Q: The target is a transglycosylase SLT domain-containing protein from Streptomyces, possibly just one domain of it.

Target sequence: MRRRIRAVFIEAPDRAVAIADCQSFLDPPHILPNINGTRNWGLFQISDARLKELGGTPGKALDPEWNIHAAKRLWSRDRDFGDWPHCDRAFRGSPSPSPSP

Starting antibody Fv, numbered sequentially along each chain: VH: EVQLQESGPSLVKPSQTLSLTCSVTGDEDTDISASWIRKFPGNKLEYMGYILLAGETNYHPSLKSRISITRDTSKNQHYLQLSSVTTEDTATYYCANGNFLYWGEGTLVTVSA VL: DIVLTQSPATLSVTPGDSVSLSCRASQSIITNLHWYQQKSHESPRLLIKYATQSLSGIPSRFSGSGSGTDFTLSINSVETEDFGMYFCQQRLNRLFTFGGGTKLEIK

Here is the predicted structure of the unmutated complex.
């Protein structure tokens, strides 16, 4: 899994792997609910809203190849990991035992 | 393929700090996220905590005041410290990778006076 | 807190019997339910991930089903090597709670 992520995220390979590790523990079938009833899907935890923007489905989002490329497309908008703010913030700074506000 | 191995003392006295090492080897990327799990007498499993690739930790709330999980990426080692142990901390301690696919063999730690 | 309740606590069976092990979550975990086997003096072994997905090398007699709060591990025609402890685990939240386990033992 790590090698496949690095091959797509050539600009920031180690950070992309660390984001997916934080989001899903590098497990493609991972699904998490949000409080508002929406869900996040797969390796990079792509939201229902982002799936609609990308023309995806829950089934596609659980496919690792589709998920990685979808995440790369989202990353490419601003060339940063801003779509994953919690996991990105955690990897820019020091380790924290609890989240800040 | 990745292999994990726990090491440390098998006997610890009450009130002391239990310190264990998880060594990671293999022919793949050995820079892993790691979790610590213990099995009590009576076959009860308890997740203790994890450390992510970037060093962010998460601890089970029941242990949060006594537990520390750290790593040394240059040695491919992860460390567990559990302070102020009691006889109720007697268990077999395991390390595992982040998705629980690879587990160490486990090490029995007995807390006894 | 997510509580996983496994039942029964003990199953005594003869080799060749088919059995079902139950795991119930106190709240919906969607499909974030994982099954482990642990034989005496061994580490836990992941059998089924995400409720239904068998790991490579797991015998086909093991299957998982369920979603939401009710999950089942089925063993079709138990073999002598299958005796041991079976645990479910939730991974919906980052507390990774385990169930209390089911002991599968020879009758």
């Amino acid at each position: 899994m790590r090698r496949r992520i690095r091959a797509v995220f050539i600009e920031a390979p180690d950070r992309a792997v660390a984001i997916a590790d934080c989001q899903s523990f590098l497990d493609p079938p991972h699904i998490l609910p949000n409080i508002n009833g929406t869900r996040n899907w797969g390796l990079f935890q792509i939201s229902d809203a982002r799936l609609k923007e990308l023309g995806g489905t829950p089934g596609k989002a659980l496919d690792p190849e589709w998920n990685i490329h979808a995440a790369k497309r989202l990353w490419s908008r601003d060339r940063d990991f801003g779509d994953w703010p919690h996991c990105d913030r955690a990897f820019r700074g020091s380790p924290s035992p609890s989240p800040s506000p | 393929e990745v292999q994990l191995q726990e090491s440390g003392p098998s006997l610890v006295k009450p009130s002391q700090t239990l310190s264990l090492t998880c060594s990671v080897t293999g022919d793949e990327d050995t820079d892993i996220s790691a979790s610590w799990i213990r099995k009590f007498p009576g076959n009860k499993l308890e997740y203790m905590g994890y450390i992510l690739l970037a060093g962010e930790t998460n601890y089970h709330p029941s242990l949060k005041s006594r537990i520390s999980i750290t790593r040394d990426t240059s040695k491919n080692q992860h460390y567990l410290q559990l302070s102020s142990v009691t006889t109720e901390d007697t268990a077999t301690y395991y390390c595992a990778n982040g998705n629980f696919l690879y587990w160490g063999e486990g090490t029995l730690v007995t807390v006894s006076a | 807190d997510i509580v996983l309740t496994q039942s029964p606590a003990t199953l005594s069976v003869t080799p060749g019997d088919s059995v079902s092990l139950s795991c119930r979550a106190s709240q919906s975990i969607i499909t974030n339910l994982h099954w482990y086997q642990q034989k005496s003096h061994e580490s836990p072994r992941l059998l089924i991930k995400y409720a239904t997905q068998s790991l490579s090398g797991i015998p086909s007699r093991f299957s998982g089903s369920g979603s939401g709060t009710d999950f089942t591990l089925s063993i079709n025609s138990v073999e002598t090597e299958d005796f041991g402890m079976y645990f479910c685990q939730q991974r919906l939240n980052r507390l990774f709670t385990f169930g209390g386990g089911t002991k599968l033992e020879i009758k």

A: All structures here are computed rather than measured, as is every judgment that a mutation strengthens, weakens or maintains binding.

Q: What does VH Leu52Tyr + VL Arg94Lys do?

A: It is inferior to the starting design by the score, so the start remains the reference. VH Leu52, in CDR-H2, rests against target Cys22 and Phe25, whereas tyrosine keeps only Cys22. VL Arg94, in CDR-L3, hydrogen-bonds to the Cys22 backbone and lies against Phe25; lysine, though also positive, makes no lasting contact. Either loss could be responsible.

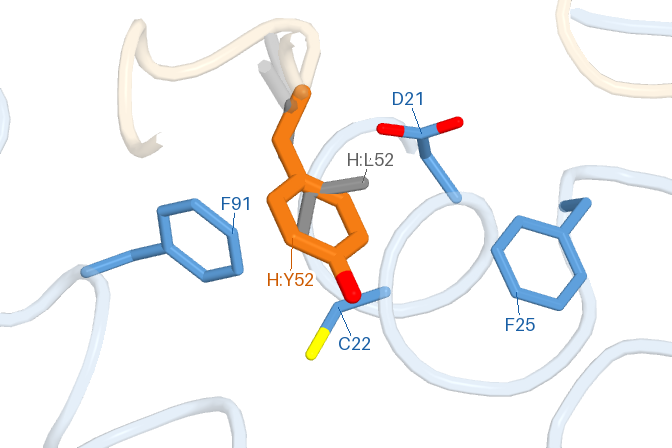
VH Leu52Tyr near target Asp21, Cys22 and Phe25, with the old side chain gray, the new one orange and the target blue. Throughout, dashed lines are the polar contacts of just the one model drawn; some don't hold up in repeat predictions, and the text doesn't count them.

Q: How does VH Leu53Asn fare?

A: By the score, it is far inferior. Leu53, also in CDR-H2, leans on target Asp21 and makes a backbone hydrogen bond to it. With asparagine, the complex cannot be modelled reliably. The two side chains are similar in size, which suggests that leucine's nonpolar surface matters here.

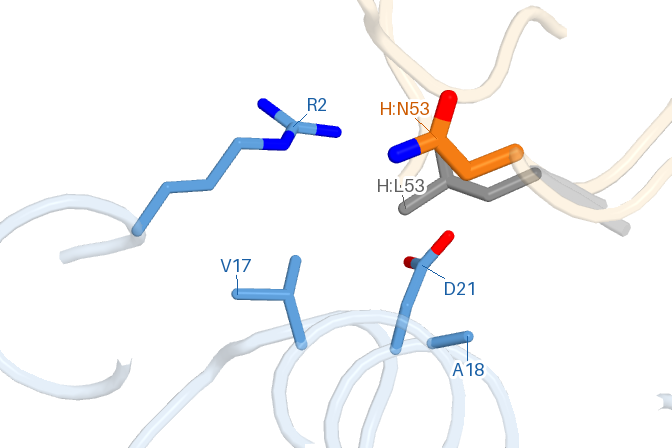
VH Leu53Asn beside target Arg2, Val17, Ala18 and Asp21.

Q: And VL Ile30Ser + VL Gln53Leu?

A: This pair is superior by the score and becomes the reference. In CDR-L1, Ile30 lies against target Pro33 and Arg39, while the smaller serine only grazes Pro33. In CDR-L2, both glutamine and leucine at position 53 touch target Pro29. Leucine may suit that nonpolar ring better, but neither mutation appears alone, so the credit cannot be assigned.

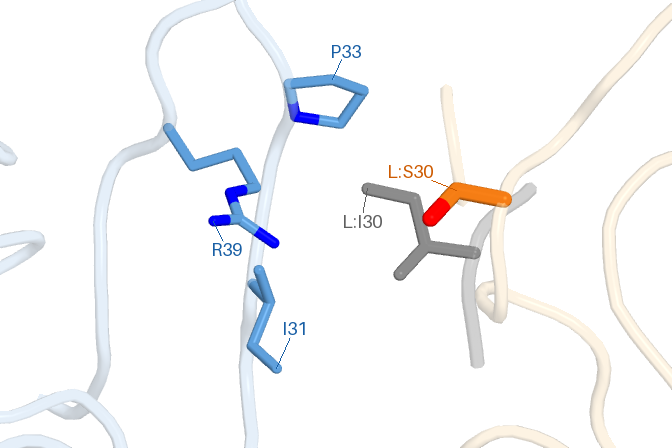
VL Ile30Ser with target Ile31, Pro33 and Arg39.

Q: What comes of VH Leu53Pro + VL Tyr50Ala?

A: The score puts it far below the reference, and no dependable pose emerges. VH Leu53 now touches target Arg2 as well as Asp21, and proline lacks the amide hydrogen that a backbone needs to donate a hydrogen bond. VL Tyr50, in CDR-L2, hydrogen-bonds to target Asp27 and His30 and nestles against both and Pro29. Alanine has neither its ring nor its hydroxyl, so either mutation could be costly.

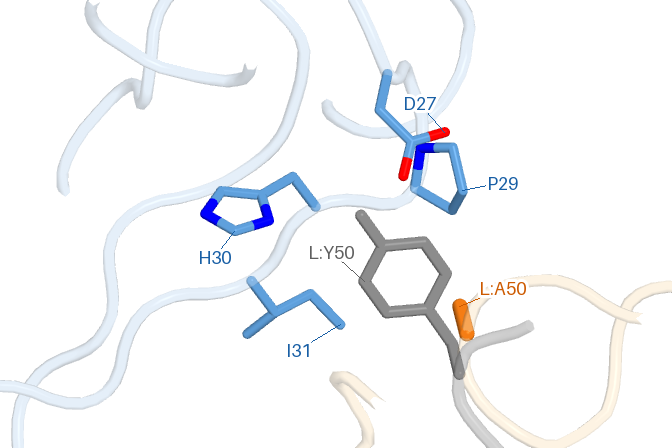
VL Tyr50Ala facing target Asp27, Pro29, His30 and Ile31.

Q: What about VH Asp29Ser + VH Tyr50Arg?

A: That combination is far inferior by the score. In the reference, Asp29 of CDR-H1 sits against target Arg2, and Tyr50 of CDR-H2 against target Phe25. The variant has no trustworthy pose. Removing a negative charge beside arginine might hurt, as might replacing an aromatic partner of phenylalanine with a charged chain.

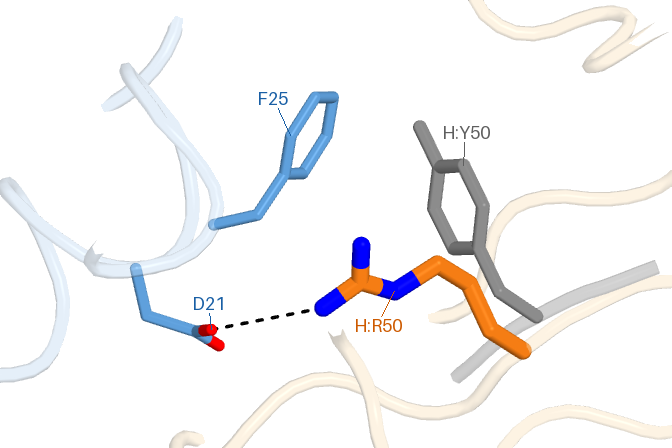
VH Tyr50Arg near target Asp21 and Phe25.

Q: Where does VH Asp29Thr + VL Asn32Gln land?

A: It is inferior to the reference by the score. Neutral VH Thr29 hardly reaches target Arg2. In CDR-L1, Gln32 keeps asparagine's hydrogen bond to the target Ile31 backbone, packs against that residue and adds a hydrogen bond to target His30. The extra contacts do not make the pair an improvement, perhaps because the hold on Arg2 loosens.

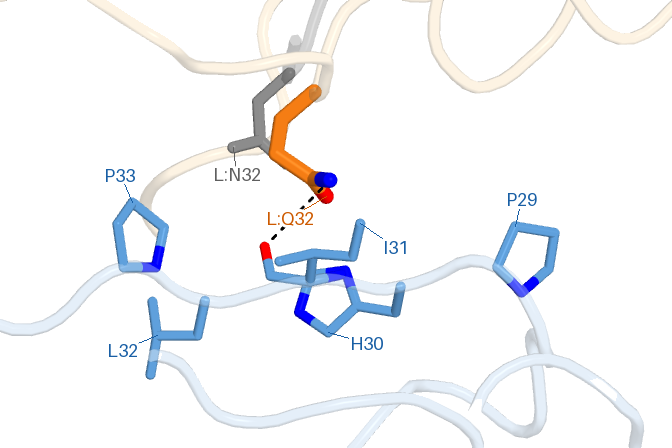
VL Asn32Gln alongside target His30, Ile31 and Leu32.

Q: Does VH Asp31Glu change anything?

A: The two are about level by the score, and the reference stays. This CDR-H1 position keeps its backbone hydrogen bond to target Arg2, and the longer glutamate adds packing and a salt bridge there. Meanwhile VH Leu53 loses touch with Arg2, so the gain and loss may cancel.

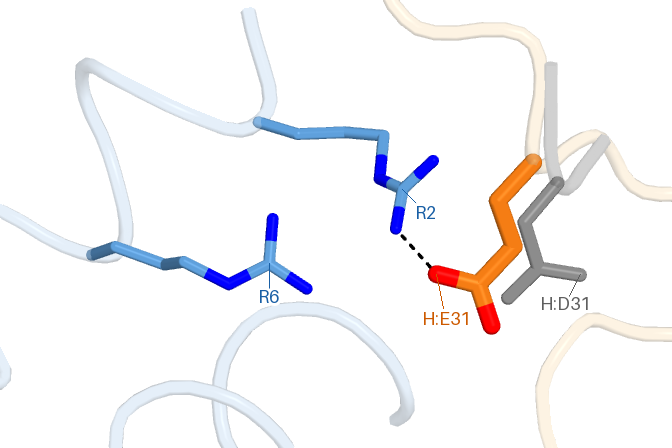
VH Asp31Glu with target Arg2 and Arg6.

Q: How does VH Leu53Thr compare?

A: The score marks it as inferior. Threonine only brushes target Ala18 and Asp21, giving up leucine's packing on Arg2 and Asp21 along with the backbone hydrogen bond. A shorter, more polar side chain probably fills this space poorly, and even a backbone bond may depend on that fit.

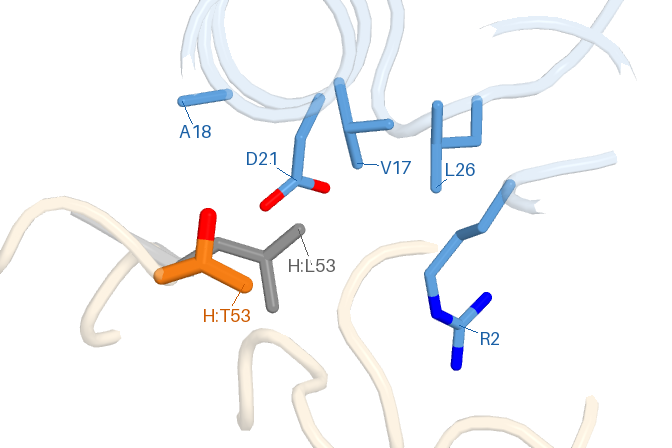
VH Leu53Thr among target Arg2, Val17, Ala18 and Asp21.

Q: What happens with VH Leu52Phe + VL Phe96Leu?

A: The result is far inferior by the score. VH Phe52 touches target Asp21 and Cys22 but leaves Phe25. In CDR-L3, Phe96 also rests on Phe25, whereas leucine finds no stable partner. VL Arg94 comes off Phe25 too, while VL Leu92 picks up target Leu32. The stripping of contacts from Phe25 is the likeliest cause.

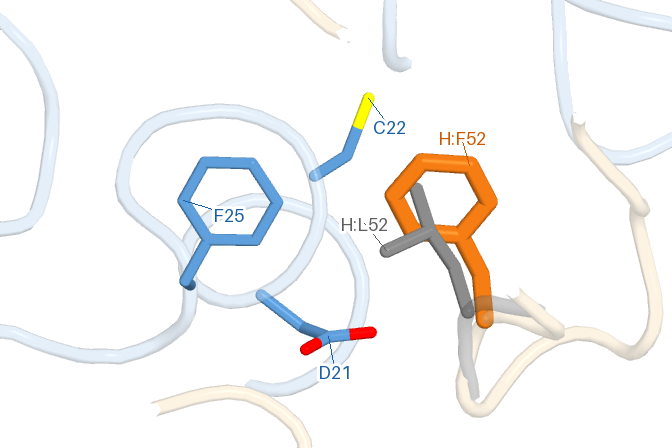
VH Leu52Phe next to target Asp21, Cys22 and Phe25.

Q: What is the outcome for VH Leu53Lys?

A: Far inferior, by the score, with no credible pose to inspect. Lysine might seem a match for target Asp21, but leucine also lies against target Arg2, which could repel it. Together with asparagine and threonine, this points to a site that prefers a nonpolar side chain despite its charged neighbours.

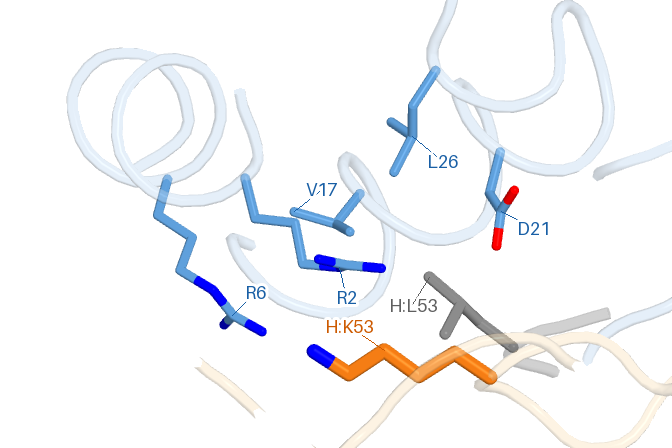
VH Leu53Lys near target Arg2, Val17 and Asp21.

Q: And VL Phe96Tyr?

A: By the score, tyrosine is inferior. Both rings pack against target Phe25, so the contacts do not explain the difference. Possibly the added hydroxyl is crowded or lacks a hydrogen-bond partner.

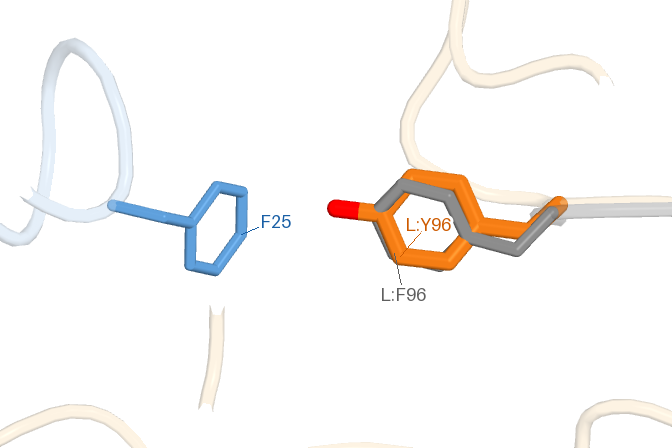
VL Phe96Tyr beside target Phe25.

Q: What does VH Tyr50Gly + VL Arg94Met give?

A: A design far inferior by the score, whose placement on the target is uncertain. Both original residues touch target Phe25. Glycine removes the VH ring entirely, and methionine, although long, cannot reproduce arginine's side-chain hydrogen bonding at the target Cys22 backbone. Their separate costs are unknown.

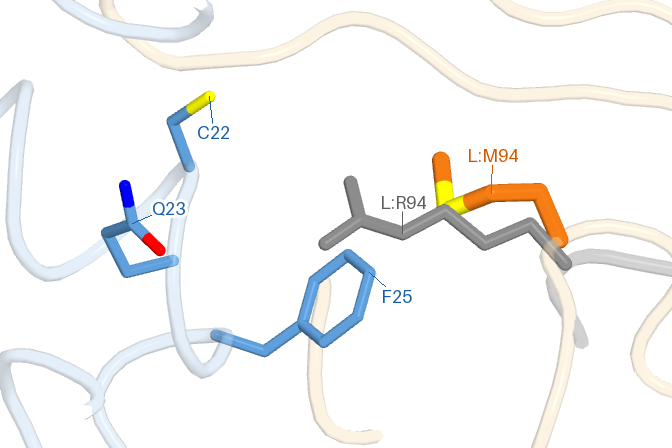
VL Arg94Met with target Cys22, Gln23 and Phe25.

Q: How about VH Leu52Trp + VL Asn32Phe?

A: The score ranks this pair as far inferior, and it yields no reliable complex. Tryptophan puts a large double ring where leucine meets target Cys22 and Phe25. Phenylalanine has no side-chain amide to bond with the target Ile31 backbone. Crowding at either position is plausible.

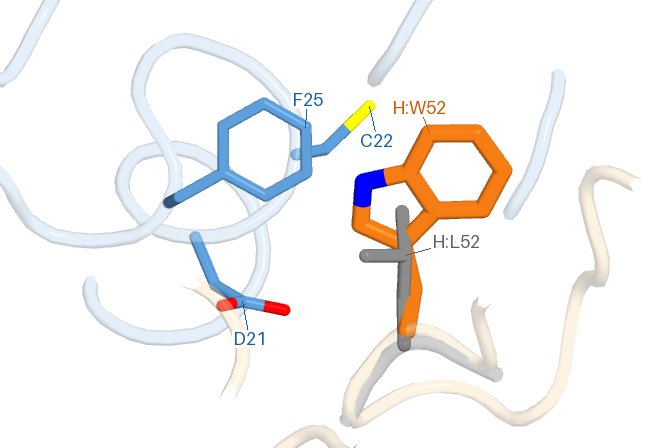
VH Leu52Trp near target Asp21, Cys22 and Phe25.

Q: What does VH Leu101Glu do?

A: It is superior by the score and is carried forward as the new reference. Leu101, in CDR-H3, has no consistent target contact. Glutamate sits close to target Asp27, a pairing of like charges that is normally unfavorable. The contacts therefore leave this gain unexplained, though an indirect effect on neighbouring residues is possible.

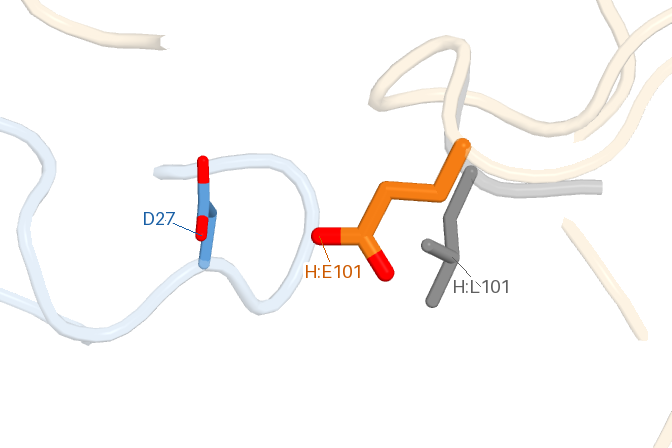
VH Leu101Glu near target Asp27.

Q: What about VH Leu52Trp on its own?

A: It is far inferior to the reference by the score. Tryptophan keeps target Cys22 but loses Phe25, as tyrosine and phenylalanine do. Elsewhere, VH Leu53 gains target Val17 and VL Ser30 loses target Pro33, suggesting that the bulky ring shifts the fit. This mutation is enough to do harm without VL Asn32Phe.

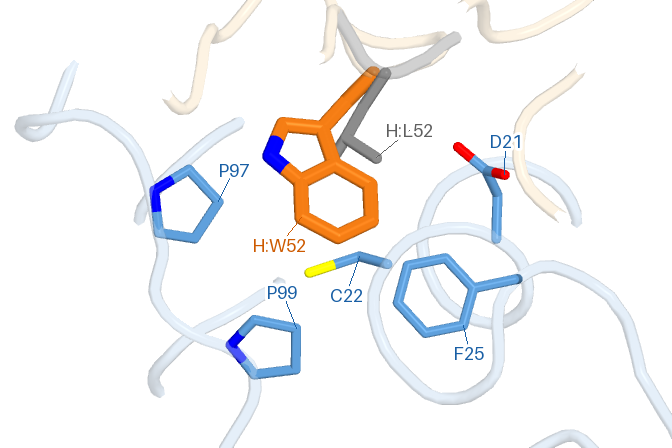
VH Leu52Trp with target Asp21, Cys22, Phe25, Pro97 and Pro99.

Q: How does VH Ser33Asn + VL Leu53Asp turn out?

A: Far inferior by the score. In CDR-H1, Asn33 preserves serine's hydrogen bond to target Asp21 and also presses against it, as VH Leu52 now does. VL Asp53 scarcely meets target Pro29. A carboxylate is a poor partner for a proline ring, but crowding around Asp21 could contribute as well.

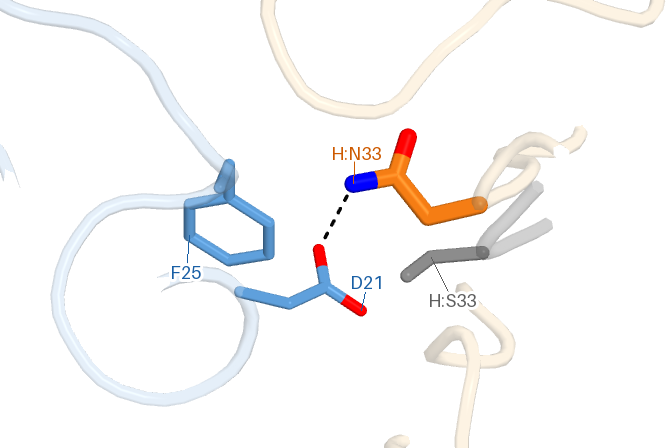
VH Ser33Asn beside target Asp21 and Phe25.

Q: And VH Leu52Asn?

A: The score finds it far inferior. Asparagine leaves target Cys22 and Phe25 and only skims Asp21, and VL Ser30 loses target Pro33. New salt bridges, from VH Asp29 to target Arg6 and from VL Arg91 to target Asp27, do not compensate, nor does VH Leu53 reaching target Ala18. Since the aromatic replacements also lose Phe25, position 52 seems to need both leucine's shape and its nonpolar character.

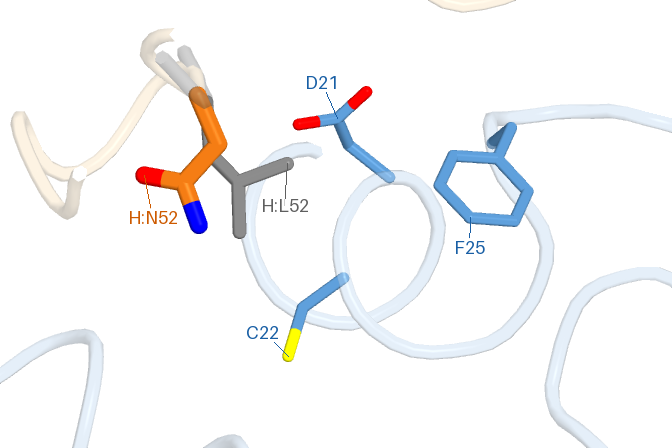
VH Leu52Asn near target Asp21, Cys22 and Phe25.

Q: Which design is best overall?

A: The one carrying VH Leu101Glu + VL Ile30Ser + VL Gln53Leu. It is far superior to the start by the score, and its interface is predicted with confidence. In that model, VL Ser30 touches target Pro33 and hydrogen-bonds to target Arg39, while the framework residue VL Lys49 forms a salt bridge with target Asp27.

Final sequence: VH: EVQLQESGPSLVKPSQTLSLTCSVTGDEDTDISASWIRKFPGNKLEYMGYILLAGETNYHPSLKSRISITRDTSKNQHYLQLSSVTTEDTATYYCANGNFEYWGEGTLVTVSA VL: DIVLTQSPATLSVTPGDSVSLSCRASQSISTNLHWYQQKSHESPRLLIKYATLSLSGIPSRFSGSGSGTDFTLSINSVETEDFGMYFCQQRLNRLFTFGGGTKLEIK

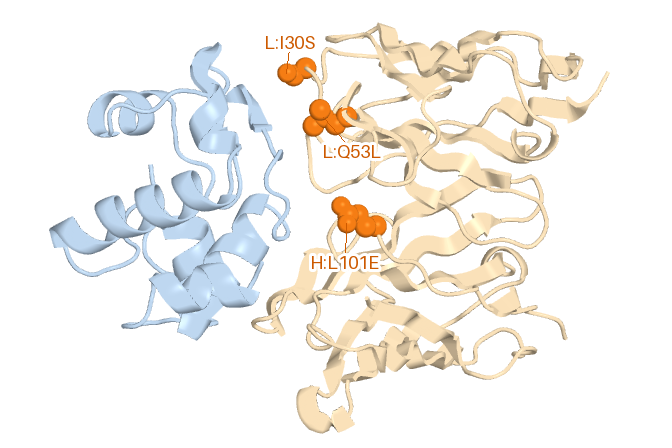
The whole final complex, with the target pale blue, the binder pale orange and the side chains that differ from the start as orange spheres.

Q: What does this target want from a binder?

A: The predictions favor a close-fitting cluster around target Phe25: leucine at VH 52, tyrosine at VH 50, phenylalanine at VL 96, and arginine at VL 94, which also bonds to the target Cys22 backbone. Beside target Asp21, they favor leucine at VH 53 and retain a small hydrogen-bonding serine at VH 33. Target Arg2 is met by acidic residues at VH 29 and 31, with aspartate and glutamate about equal at 31.

Along the target stretch from Asp27 to Pro33, the favored design has tyrosine at VL 50, asparagine at VL 32, and serine at VL 30 paired with leucine at VL 53. Glutamate at VH 101 helps for unclear reasons. The evidence is firmest for VH 52, VH 53, VH 101 and VL 96, where single mutations isolate an effect.

The predictions argue against bulky rings or asparagine at VH 52, polar or positive side chains at VH 53, and even an added hydroxyl at VL 96. Extra hydrogen bonds or salt bridges are no guarantee of better predicted binding, especially when packing on target Phe25 is lost.